The starting design is a 77-residue helical minibinder, set against a putative PIN family toxin from a toxin-antitoxin system of the Microgenomates group.

Target sequence: MIKVFLDANVLFSAANSPTGGSAYVVELARAGKLRLFSSRLAVKEAERNLREKSTEAALLRFYDLLDEVTIELFDTNRARAKKSWEYLVGAKDAPILAAAIVSKAQFLITLDKKHFLNPQVLGIDLPIKILRPGGFIENYL

Starting binder: MKKALKKFLQSIFRLIEIFYLLFSDDDDDLFFFDDDDDDEDDREKRNEYEIQRAQYLLLLLEEKFERYLLAVRIEQQ

Computed backbone of the complex, before any changes:
């Protein structure tokens, strides 16, 4: 079964836009077609952003998502993650990348163009493939 | 009845896991409150959204209980 790690912005987008690509990936997991991974930091970041930047309805959908869909959580030591990955993705995103690698997910799904979806990161030989929800849907399903 | 009770208990356990995830005291403060904000003001904002979060989780619990009661009625038919 395909194992995908979700960045915070994908969790946010799944709740904020129920008909979008991020939501579709979550629905595949609800249907038993893939396994979803993330981290506590990513989940809490998505919750905070939904509370601050979206609607009460979207936040309620987020809690429904957490209740109805199994997301396996992987955490890492923040200082160690920064030492390993800050040079590549920055201090904020280093824990996300570290958790995704430790989880042994095949894919890290993200919408972050600045820190993840850039030529430097995409050009490095990492043990995980980083792409957008749409790219994952089109090329690996 | 036995199947409905098992499903209800499984759903309660998942809700407890979500509660633990969201209310655990971890590094959330290090990412969220590393700016110029007053510590007293930040503490009050955190308390407010923790209350809101608890209210939503309690709504989920209520929904699970209502679903359980419905499932018991269906099994008795």

All structures and binding effects here are computed, not measured, and may be mistaken.

The binder lays its first and third helices on a largely helical face of the target. From helix 1, I18, L21 and L22 cover a strip that includes the target's V43, Y63, L66 and L73. Helix 3 rests Y56 and L60 against the target's Y63, while its R53 and K64 pair with the target's E47 and D67. Each candidate is compared with the reference, the best design up to that point.

## Position 22

The first replacement is L22->F in helix 1, where leucine leans on the target's Y63. The variant's predicted affinity is higher than that of the starting design, so it becomes the reference.

Phenylalanine keeps Y63 and also reaches the target's K44, E47 and L66. The larger ring probably fills space that leucine leaves open, with the hydrocarbon stems of the charged residues serving as walls.

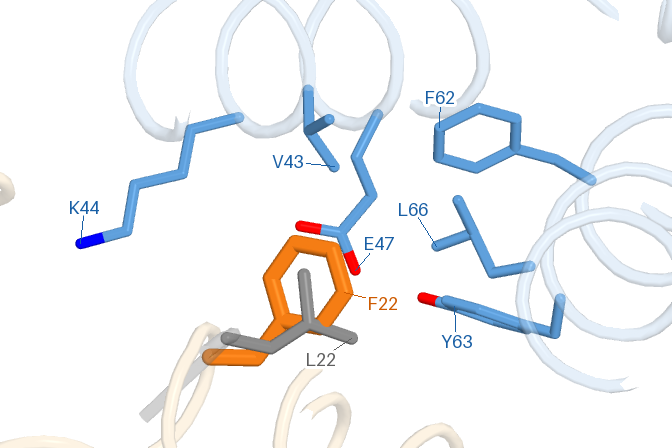
L22->F near the target's K44, E47, Y63 and L66, with the old side chain gray, the new one orange and target residues blue. Only one of the repeated predictions is pictured each time, with dashes for its possible hydrogen bonds; the text follows the consensus of the predictions, so the two can differ.

## Position 21

The neighboring leucine, changed by L21->F, lies against the target's R40, V43 and K44. Through this replacement the modelled affinity rises, and F21 is carried forward.

The ring retains those partners and extends to the target's L73, plausibly burying more nonpolar surface. The binder's R14 also rearranges its polar contacts, forming a salt bridge with the target's D67.

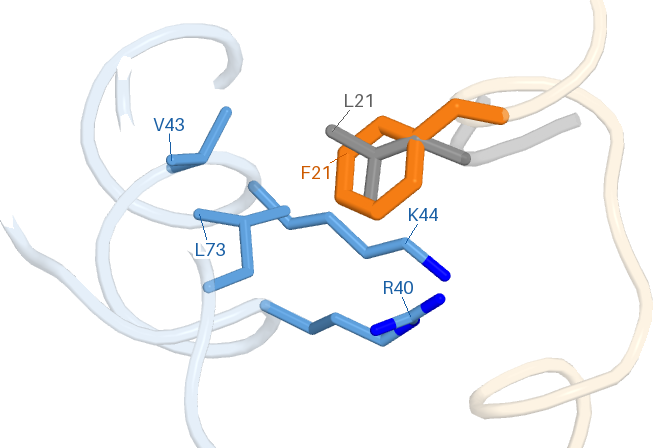
L21->F among the target's R40, V43, K44 and L73.

## Position 49

In helix 3, Y49->H exchanges a tyrosine that rests on the target's R51. The binder is predicted to bind about as well as before, and the reference stands.

Histidine keeps the packing and adds a hydrogen bond to R51. Either flat ring seems adequate here, and the bond may merely substitute for one to water.

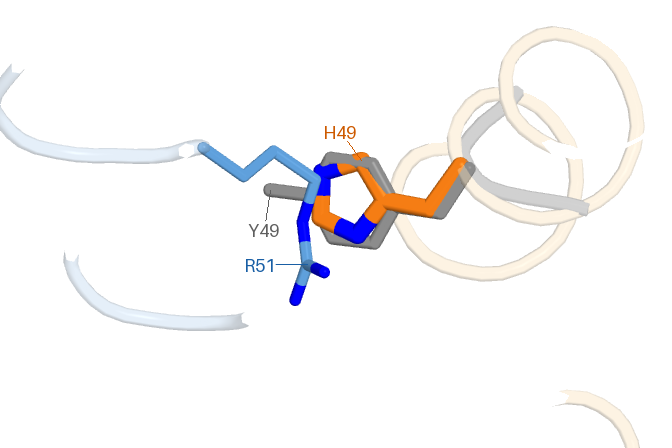
Y49->H beside the target's R51.

## Position 19

F19->M replaces a helix 1 ring that touches the target's Y63. Carrying it, the modelled complex appears far less stable than the reference, so F19 stays.

Methionine makes no lasting contact with the target. Elsewhere, the binder's R14 and L15 lose a salt bridge and packing, respectively, with the target's D67. A rigid ring may brace this part of the interface in a way that a flexible chain cannot.

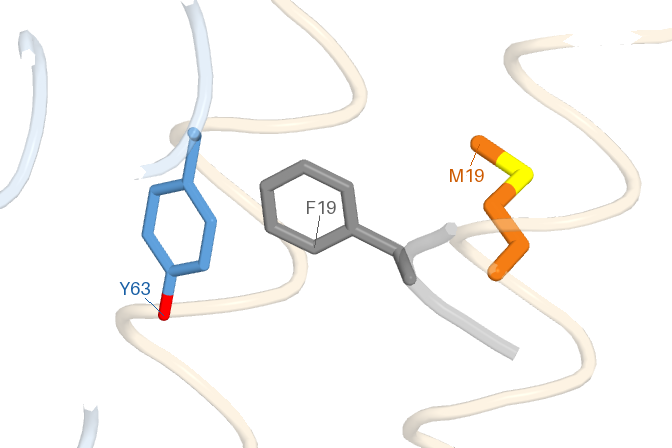
F19->M near the target's Y63.

## Positions 11, 23 and 25

This candidate combines S11->T and F23->A in helix 1 with D25->M in the following loop. S11 grazes the target's D67, and the others have no regular partner on the target. With these replacements, the binder is expected to hold the target more firmly, and all are kept.

The new side chains touch the target no more than the old ones. However, the backbone of the binder's S24 gains a hydrogen bond to the target's K44, and the binder's L57 and L60 settle against the target's Y63 and D64, while R14 loses polar contacts. A small change in seating may be responsible, but no single replacement can be credited.

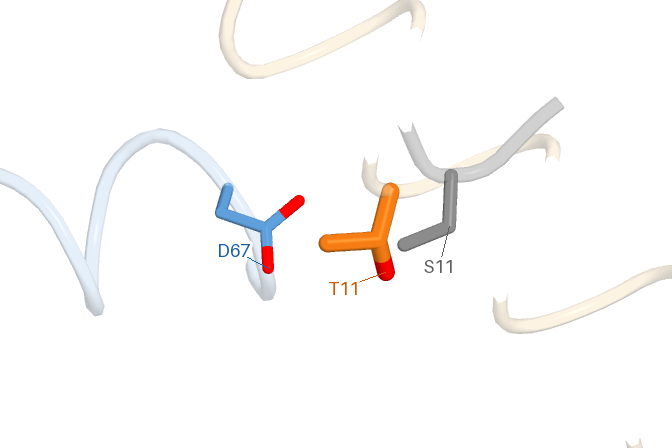
S11->T beside the target's D67.

## Positions 49 and 56

Y49->H returns, now with Y56->L. The binder's Y49 lies on the target's R51, and its Y56 spans the target's E56, L59, L60 and Y63. Predicted affinity exceeds that of the reference, and both replacements are adopted.

H49 stays on R51, and leucine keeps all of the tyrosine's partners except the target's L60. The binder's Q52 gains a hydrogen bond to the target's E56. Since Y49->H alone made little difference earlier, leucine is the likelier contributor, perhaps because it fits more compactly, although it is never tested by itself.

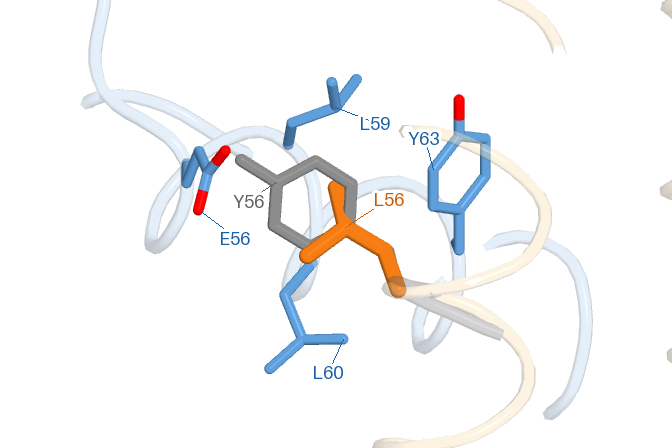
Y56->L against the target's E56, L59, L60 and Y63.

## Position 55

Q55->R changes a helix 3 glutamine with no consistent target contact. Computed affinity holds steady through this change, which is not retained.

Arginine forms a salt bridge with the target's E56. At an exposed edge, such a pair may barely repay the cost of displacing water and ordering a long side chain.

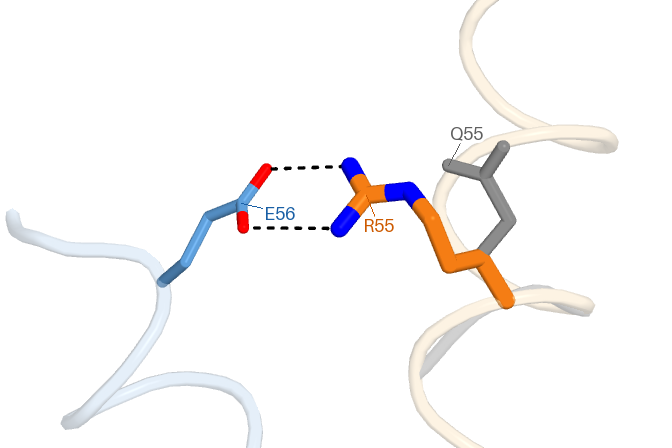
Q55->R near the target's E56.

## Position 33

In helix 2, F33->Y adds a hydroxyl to a ring that does not engage the target. The binder ends up with much the same predicted binding, and F33 remains.

Tyrosine finds no partner either. A new hydrogen bond from the backbone of the binder's F21 to the target's K44 brings no evident benefit.

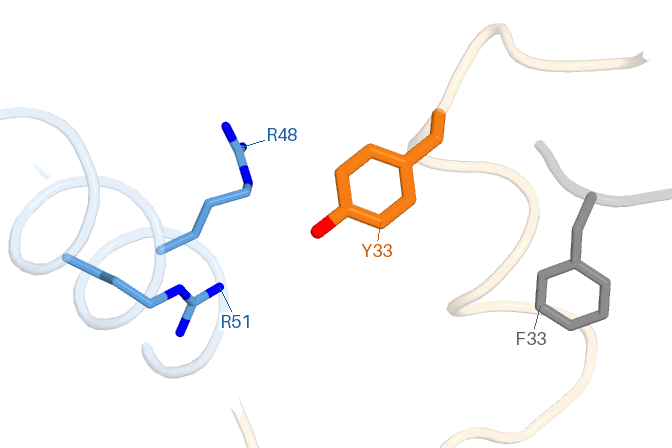
F33->Y with the target's R48 and R51, the old binder overlaid on the new pose.

## Positions 26, 63 and 64

D26->S, E63->V and K64->R are made together. The binder's D26 pairs with the target's R40, its E63 brushes the target's L60, and its K64 bridges the target's D64, D67 and E68. The predicted complex appears much less stable, and the candidate is set aside.

No reliable binding arrangement emerges, so new contacts cannot be described. Losing the charge opposite R40 or reshaping the one at position 64 could matter, but the effects cannot be separated.

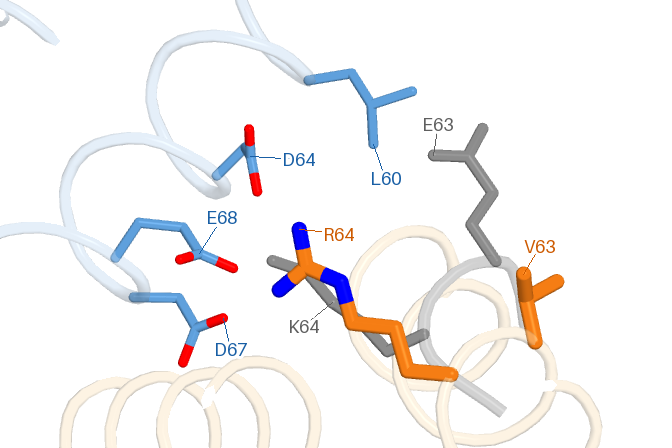
K64->R and E63->V overlaid on the reference's pose, near the target's L60, D64, D67 and E68.

## Position 59

L59->Q puts a polar group in place of a binder leucine that stays clear of the target. With it, the binder is predicted to hold on just as firmly, and the reference is unchanged.

Glutamine only skims the target's L60, suggesting that this position is too peripheral for its polarity to matter much.

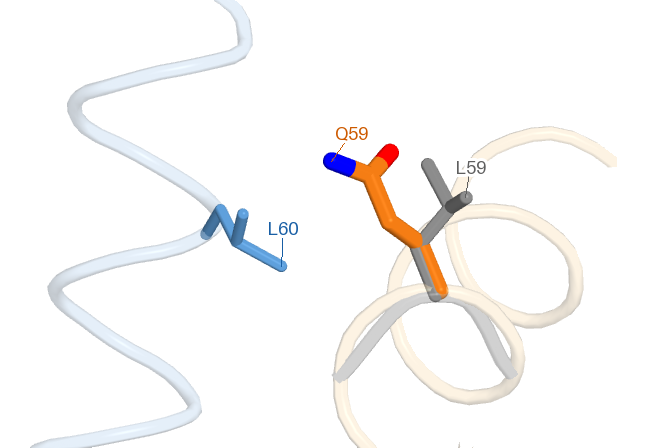
L59->Q near the target's L60.

## Position 29

D29->L removes a helix 2 aspartate that forms a salt bridge with the target's K44. The variant's computed affinity seems about equal to that of the reference, which keeps D29.

Leucine has no stable target contact, but the backbone of the binder's F21 picks up a hydrogen bond to K44. Either this compensates, or the salt bridge contributes little.

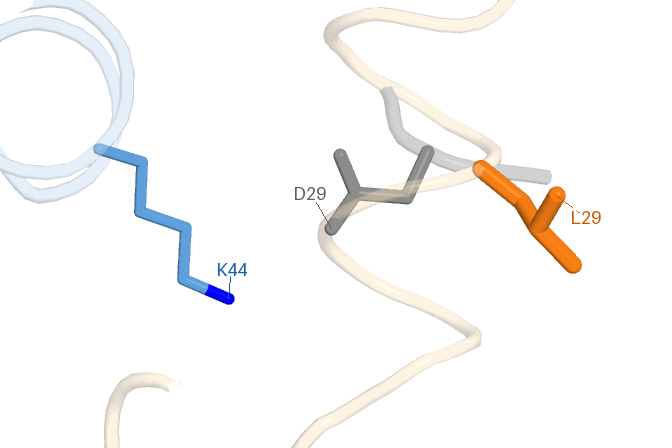
D29->L near the target's K44.

## Positions 15, 22 and 56

This candidate carries L15->Y, F22->Y and L56->V. L15 rests on the target's D67, F22 sits among the target's V43, K44, E47, Y63 and L66, and L56 meets the target's E56, L59 and Y63. Modelled affinity falls sharply, and none of the replacements is kept.

The binder has no dependable placement on the target. The tyrosines might crowd the interface or bury an unpaired hydroxyl, and valine is shorter and less suited to a helix than leucine. Which of these matters is unresolved.

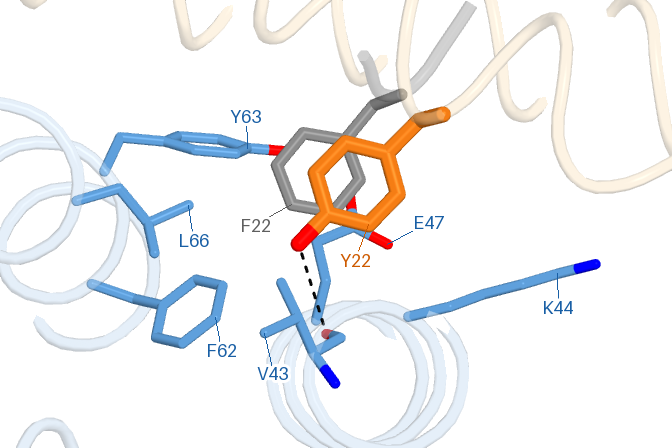
F22->Y among the target's V43, K44, E47, F62, Y63 and L66.

## Position 64

K64->Y replaces the binder lysine that pairs with the target's D64, D67 and E68. The binder is expected to bind worse, so lysine stays.

Tyrosine hydrogen-bonds to D64 and D67 and lies against the latter, while the binder's R67 takes up a salt bridge with E68. A neutral ring apparently cannot match a positive charge facing this acidic cluster.

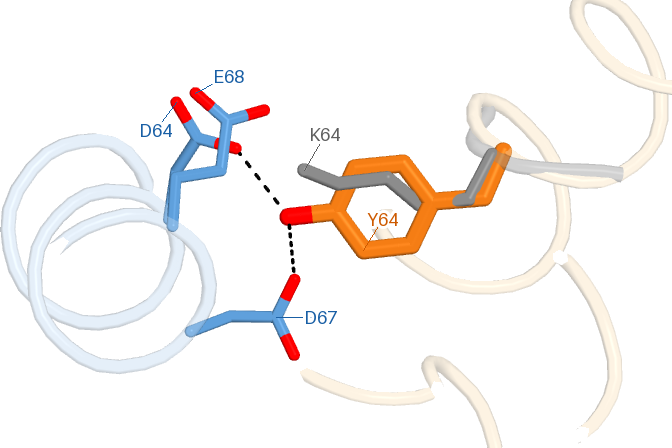
K64->Y facing the target's D64, D67 and E68.

## Position 74

Near the end of helix 3, I74->N alters a residue that lies away from the target. The modelled complex appears as stable as the reference, and the replacement is dropped.

Asparagine is likewise out of reach, which probably explains the indifference.

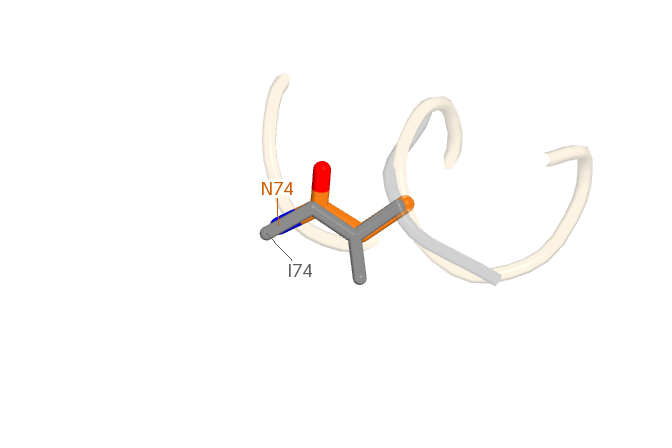
I74->N, with no target residue close enough to be drawn.

## Position 22 again

F22->E places a carboxylate where the ring contacts the target's V43, K44, E47, Y63 and L66. The binder is predicted to hold the target far less firmly, and F22 is retained.

Glutamate makes only glancing contact with the target's R40 and K44. The binder shifts, and its L15 and I18 lose their packing on the target's D67 and L66, respectively. This site probably needs nonpolar bulk and resists a negative charge beside the target's E47.

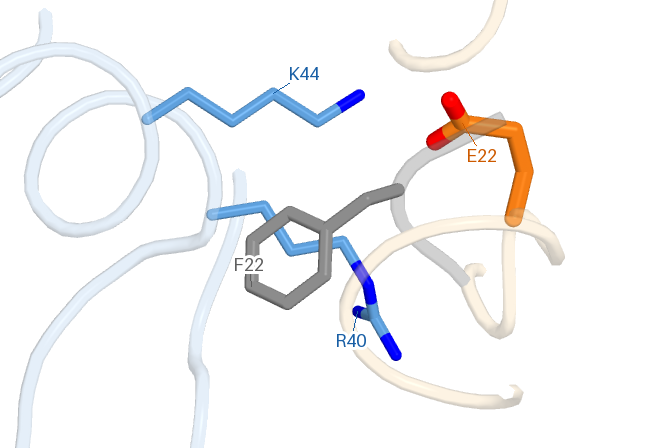
F22->E with the target's R40 and K44, the old binder overlaid on the new pose.

## Position 32

F32->E changes a helix 2 ring that has no persistent target contact. Predicted affinity is essentially that of the reference, which remains in place.

Glutamate lies against the target's R78 and forms a salt bridge with it. As at position 55, competition from water may cancel the benefit of a peripheral ion pair.

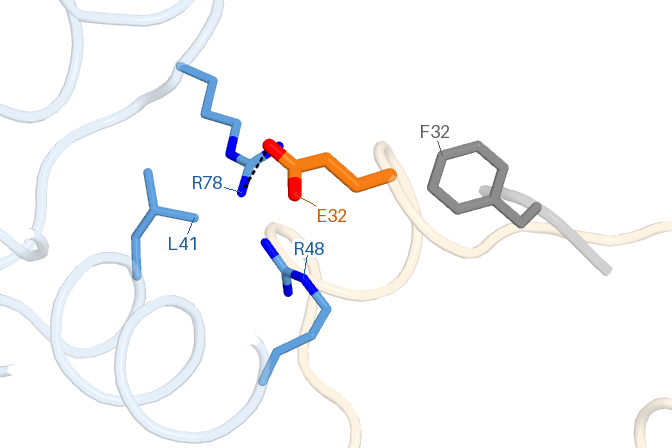
F32->E with the target's L41, R48 and R78, the old binder overlaid on the new pose.

## What the target asks of a binder

The best design carries S11->T, L21->F, L22->F, F23->A, D25->M, Y49->H and Y56->L. It is predicted to bind far better than the start, with a confidently modelled interface.

Final binder: MKKALKKFLQTIFRLIEIFYFFASMDDDDLFFFDDDDDDEDDREKRNEHEIQRAQLLLLLLEEKFERYLLAVRIEQQ

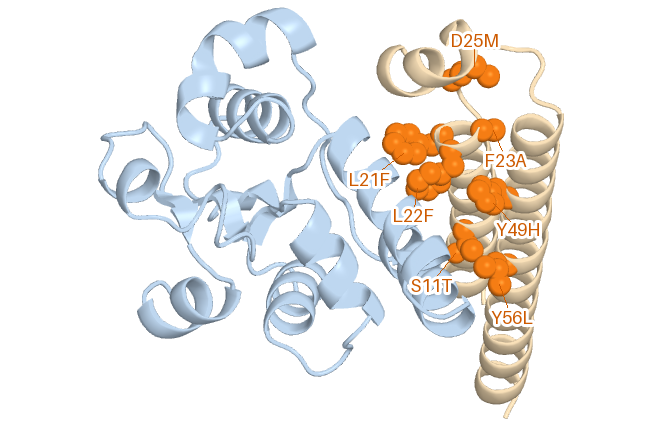
The final complex, with the target pale blue, the binder pale orange and the changed side chains as orange spheres.

The predictions favor a nonpolar core with phenylalanines at binder positions 21 and 22, covering the target's V43, L66 and L73 and the stems of nearby charged residues. The target's Y63 is the hub, surrounded by the binder's I18, F22, R53, L56, L57 and L60. Phenylalanine is also preferred to methionine at binder position 19, although it is not among the final design's direct contacts. Position 49 accepts either tyrosine or histidine against the target's R51.

Around this core, the predictions favor lysine at binder position 64, facing the target's D64, D67 and E68. The binder's D26 and R53 complement the target's R40 and E47, though neither is tested alone. Adding or removing an outlying salt bridge makes little computed difference. The changes to avoid are a negative charge at binder position 22, loss of the ring at 19 and loss of the positive charge at 64.